# Mutating a minibinder against a bacterial archease domain-containing protein

The target is an archease domain-containing protein from bacteria.

Target sequence: MNQPTTHVSQTETAQVRWEHFPHQADMGVRGIGPTKEAAFEQAAMALTAVITNPESVRPVEAVSITCDAPDDELLLVDWLNALVYEMATRNMLFGRFAVQIHDHRLQATAWGEPVDVARHQPAVEVKGATYTALSVKEEQEPEGCWIAQCVVDV

Starting binder sequence: MTIIVKIKESDSFEEIAEKVKEALEEVLEVDEYEIVESEDGNAFAAWFEIEDEDGNTASVLLMQFGDSVSLEVYNEDFNITLELEDEDEQ

All structures and outcomes below are computed predictions, plausible but never checked by measurement.

Mutant 1. The binder mutation A43L is predicted to be harmful. In the starting design, A43 sits on strand 2 against target T109 and W111; with leucine there, the binder can no longer be placed reliably. The space probably suits a methyl group but not a larger, branched side chain. The starting design remains the running best.

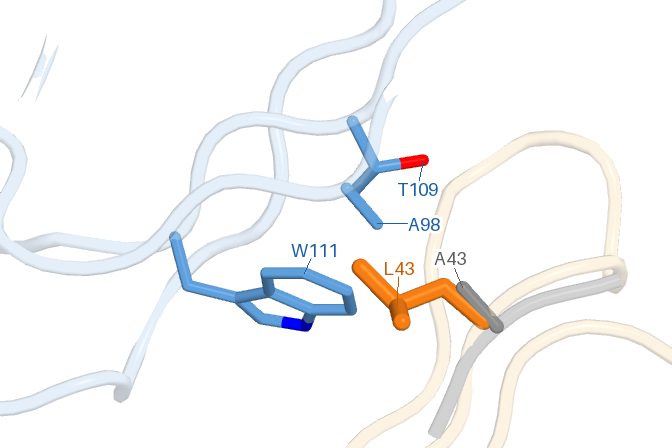
A43L is overlaid on the earlier pose near target A98, T109 and W111, with the old side chain gray, the new one orange and target residues blue. Only one of the repeated predictions is pictured each time, with dashes for its possible hydrogen bonds; only those that persist from model to model count as bonds in the text.

Mutant 2. L82K, on strand 5, is predicted to be harmless. Leucine only grazes target Q10, whereas the longer lysine rests against it. However, the binder shifts and its V69 leaves target T6, so gain and loss may cancel. The mutation is not kept.

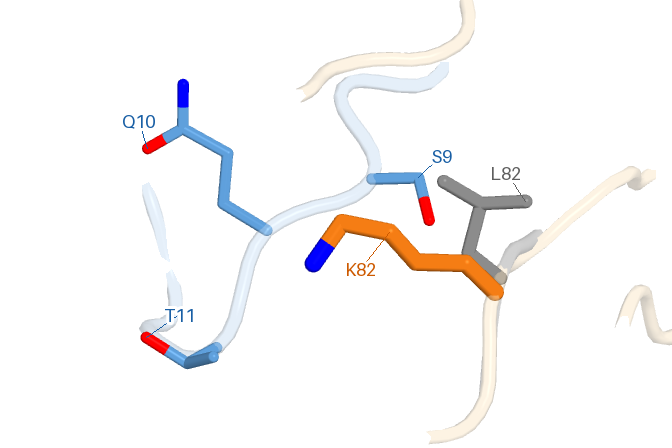
L82K is shown with target S9, Q10 and T11.

Mutant 3. Reversing a charge on strand 4 with E72K is predicted to be harmful. Binder E72 lies near the like-charged target E12 but also forms a salt bridge with target R96. The mutant has no dependable pose, plausibly because lysine turns attraction to R96 into repulsion. It is discarded.

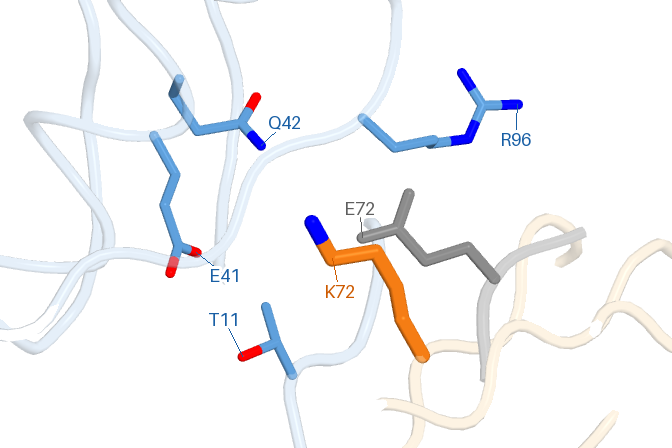
E72K is shown with target T11, E41, Q42 and R96.

Mutant 4. The loop mutation D67A is predicted to be harmless, though with some doubt, since the mutant's placement is uncertain. The aspartate only brushes target H7, so trimming it may cost little. The running best is unchanged.

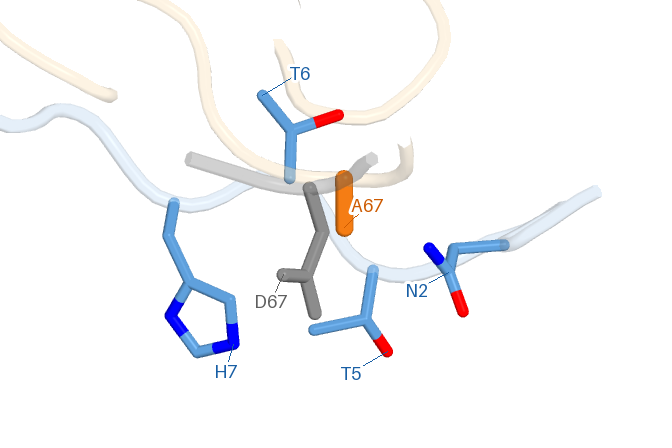
D67A appears beside target N2, T5, T6 and H7.

Mutant 5. For S12T, in another loop, the predicted effect is neutral. Neither serine nor threonine makes lasting contact with the target. Elsewhere, binder T81 comes to rest on target Q10, with no evident benefit, and S12 stays.

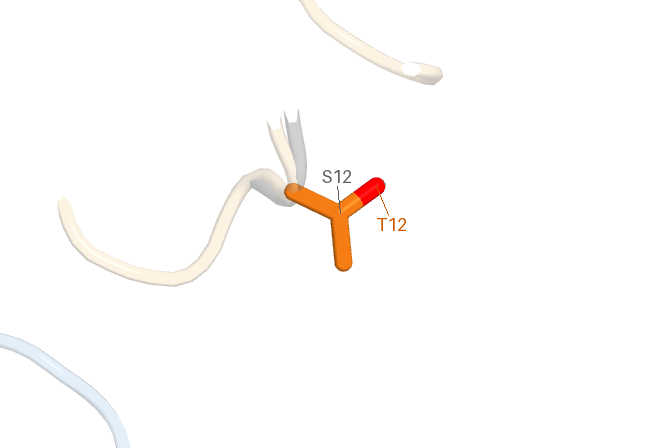
S12T is shown with the old binder overlaid on the new pose and no target residue near enough to draw.

Mutant 6. Making a loop residue polar with V36S is predicted to be harmless. Valine lies against target V60, E61 and W111; serine keeps only V60 but hydrogen-bonds to its backbone. That bond may offset the lost packing, although binder E49 also loses its salt bridge to target R58, and binder V69 its contact with target T6. Valine is retained.

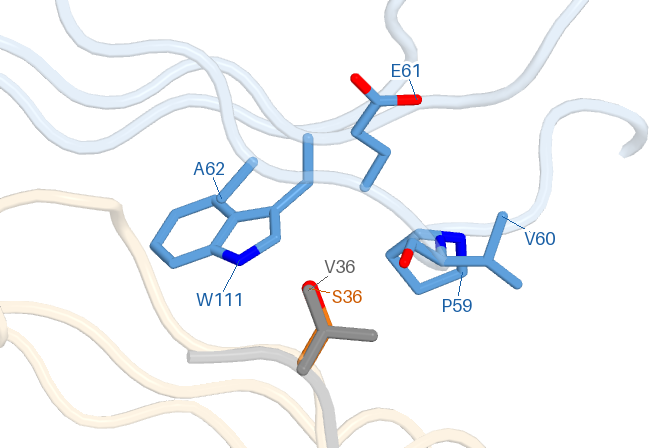
V36S is shown among target P59, V60, E61, A62 and W111.

Mutant 7. Together, F65Y and E72N are predicted to be harmful. Binder F65, on strand 3, covers target A98, V99 and Q100, while binder E72 pairs with target R96. The mutant finds no convincing pose and is dropped. Burying a hydroxyl or shortening and neutralizing residue 72 could be responsible, but the effects cannot be separated.

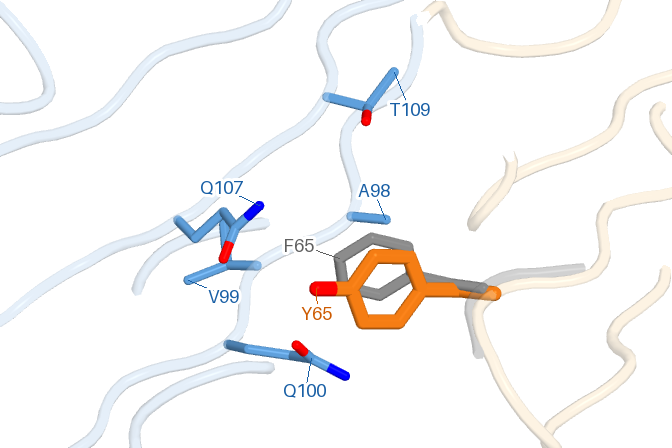
F65Y is overlaid on the earlier pose beside target A98, V99, Q100, Q107 and T109.

Mutant 8. The combination of L61Y, G66L and E72Q is predicted to be very helpful. On strand 3, Y61 preserves leucine's contacts with target P59 and R96, offering a ring of the kind that often stacks on proline and arginine. In the following loop, L66 reaches target Q100, where glycine had no stable contact. Binder Q72 merely grazes target R96, giving up the salt bridge but also removing a negative charge near target E12. As the binder shifts, its F65 gains target Q107 and its E49 loses the bridge to target R58. Better packing may outweigh the lost charge pairs, though no single mutation can be credited. This mutant becomes the running best.

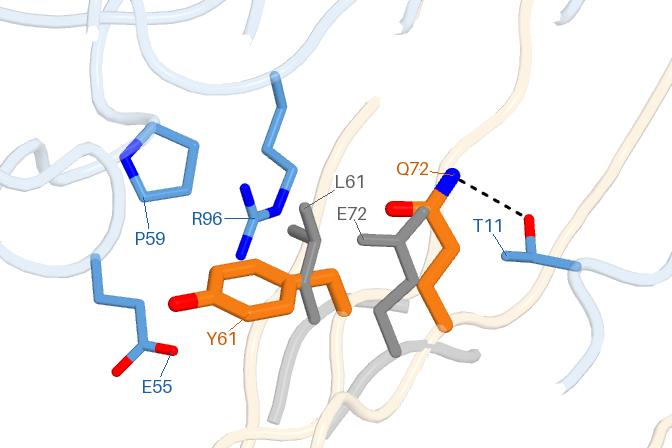
E72Q and L61Y are shown with target T11, E55, P59 and R96.

Mutant 9. Removing a loop side chain with D67G is predicted to be helpful. In the running best, residue 67 already makes a backbone-to-backbone hydrogen bond with target H7, and glycine preserves it. The pose adjusts, bringing binder L66 against target Q107. Glycine permits backbone angles that other residues disfavor, which may let the loop settle more closely. D67G is carried forward.

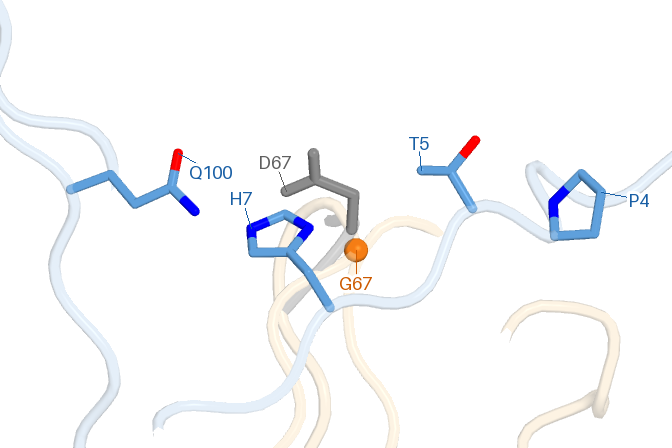
D67G appears with target P4, T5, H7 and Q100.

Mutant 10. I16V, S68Y and Y74F are jointly predicted to be very harmful. Residue 16, in helix 1, has no lasting target contact either way. On strand 4, S68 skims target H7 and Q100, whereas Y68 leans on Q100. In a loop, F74 keeps tyrosine's contact with target R96 and adds target E55. Yet the binder moves, its F65 losing a backbone hydrogen bond to target Q100 and its L66 leaving target Q107. These losses may outweigh the new contacts, and the mutant is rejected.

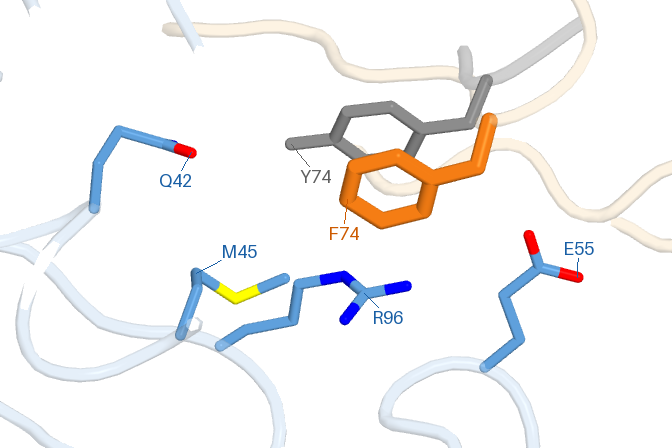
Y74F is shown with target Q42, M45, E55 and R96.

Mutant 11. Pairing G67H with E83A is predicted to be harmful. Histidine maintains the backbone bond to target H7, while alanine, on strand 5, gives up a faint contact with target Q10. Binder F65 again loses its hydrogen bond to target Q100, and binder L66 its contact with target Q107. This fits a loop that prefers glycine, although E83A may contribute. Neither mutation is kept.

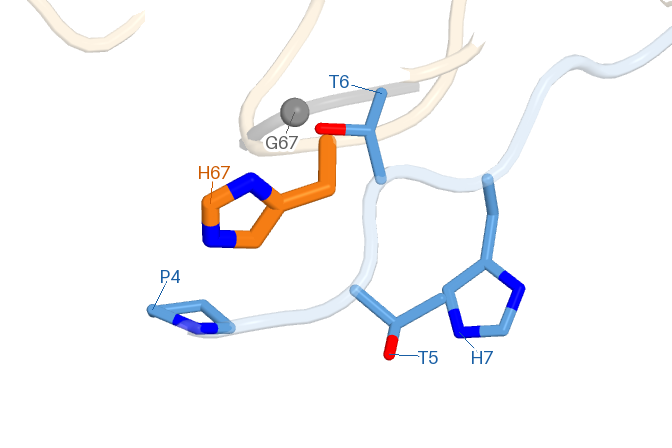
G67H appears beside target P4, T5, H7 and T6.

Mutant 12. V36T is predicted to be harmful. Like valine, threonine rests on target V60 and E61, and it adds a hydrogen bond to the backbone of target P59. The contacts do not explain the decline, nor does polarity alone, since serine is tolerated here in the starting design. The running best keeps V36.

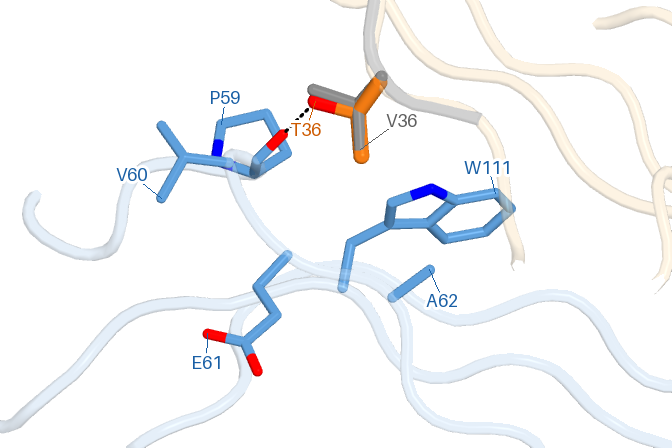
V36T is shown among target P59, V60, E61, A62 and W111.

Mutant 13. Combining V36I, F65R and V69L is predicted to be severely harmful. In the running best, V36 touches target V60 and E61, and F65 spans target A98 to Q100 and Q107 to T109. Binder V69, on strand 4, pairs its backbone with target H7 and contacts target V8. The mutant cannot be docked with confidence and is discarded. Replacing the well-packed ring with a charged side chain is a plausible cause, but added bulk at 36 or 69 could also matter.

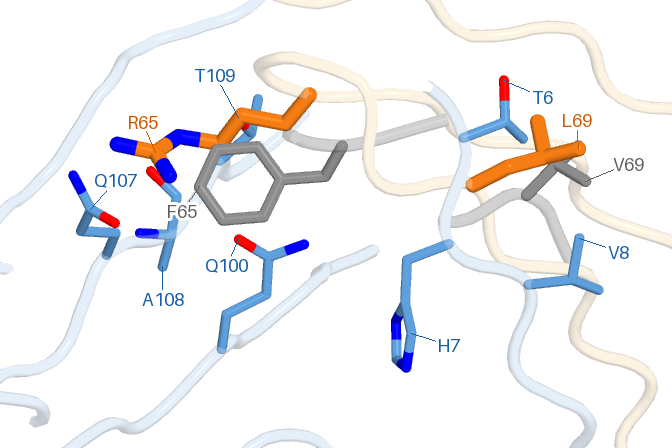
F65R and V69L are shown with target T6, H7, V8, Q100, Q107, A108 and T109.

Mutant 14. As a set, I7V, E37L and L82M are predicted to be strongly harmful. Binder residues 7, on strand 1, and 82, on strand 5, contact target V8 before and after, while loop residue 37 begins to graze target A62. The pose shifts, and binder F65 loses its backbone hydrogen bond to target Q100. Reshaping the surface against V8 may disturb the wider fit, though the cause is not isolated. The running best stands.

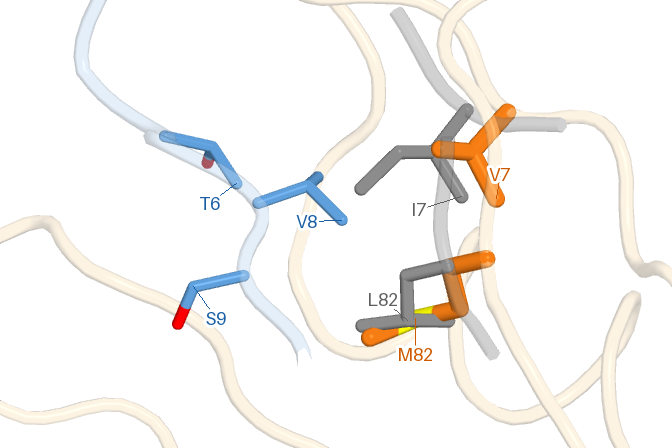
L82M and I7V appear with target T6, V8 and S9.

Mutant 15. S38D with A45I is predicted to be helpful. On strand 2, A45 reaches only target W111, but isoleucine also meets target P59 and R96. In the loop, S38 brushes target A62, and aspartate adds equally light contacts with target S64 and T109. Binder E9 also gains a backbone hydrogen bond to target T6. Isoleucine may fill spare room beside the tryptophan, although neither mutation is tested alone. Both join the running best.

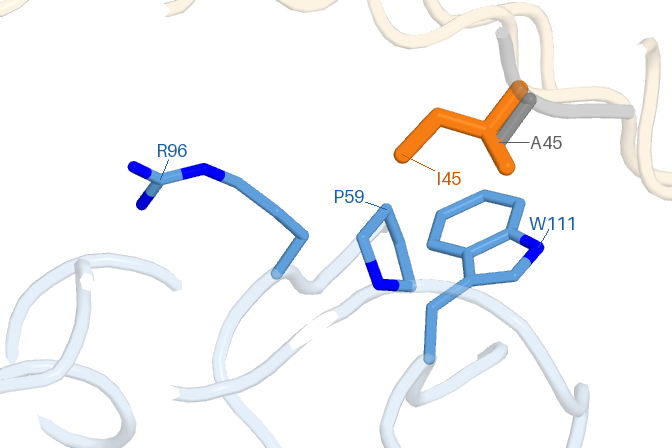
A45I is shown with target P59, R96 and W111.

Mutant 16. The pair F44Y and S70T is predicted to be harmless. Before and after, residue 44 on strand 2 only skims target W111, and residue 70 on strand 4 only skims target S9, which may explain the tolerance. Binder V73 gains a backbone hydrogen bond to target T13, while binder Y74 leaves target E55. The pair is not adopted.

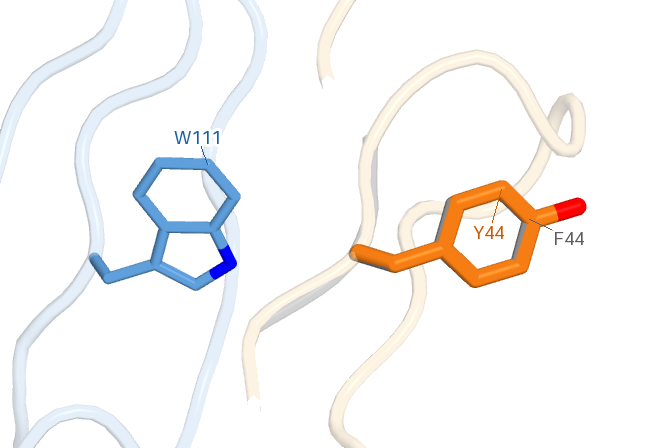
F44Y appears beside target W111.

The best design overall is mutant 15, which is predicted to be far better than the start. It carries S38D, A45I, L61Y, G66L, D67G and E72Q, and its interface is modelled with confidence.

Final binder sequence: MTIIVKIKESDSFEEIAEKVKEALEEVLEVDEYEIVEDEDGNAFIAWFEIEDEDGNTASVYLMQFLGSVSLQVYNEDFNITLELEDEDEQ

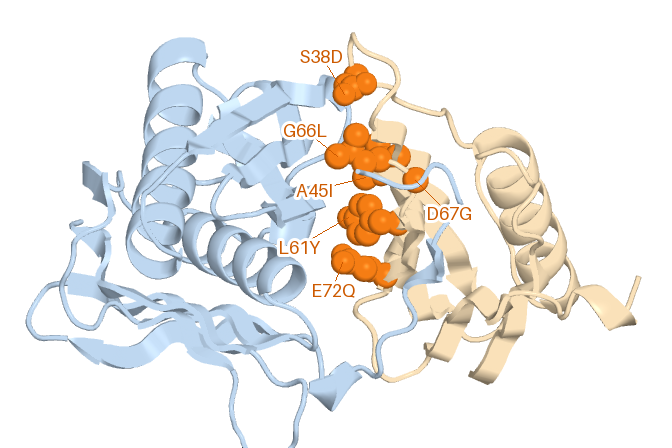
The final complex is shown with the target pale blue, the binder pale orange and side chains that differ from the start as orange spheres.

Against this target, the predictions favor closely fitted hydrophobic and aromatic side chains. Binder I45, W47, Y61, M63 and Y74 cover the patch formed by target R58, P59, R96 and W111, with Y61 also hydrogen-bonding to target E55. Nearby, they favor a small alanine at binder position 43, against target T109 and W111, and valine at 36, against target V60. Binder F65 lies across the target strands bearing A98 to Q100 and Q107 to T109, supported by leucine at 66 and flexible glycine at 67. Near the target's N terminus, binder G67 and V69 pair backbones with target H7, and V69 also with target S9, while the aliphatic binder residues I7, L82 and L84 gather around target V8.

The starting salt bridges appear dispensable, and neutral glutamine serves at binder position 72. The predictions argue against lysine there, leucine at 43 and threonine at 36. Less directly, because the evidence comes from combined mutations, they also discourage replacing F65, putting a bulky residue at 67 or reshaping the side chains that meet target V8.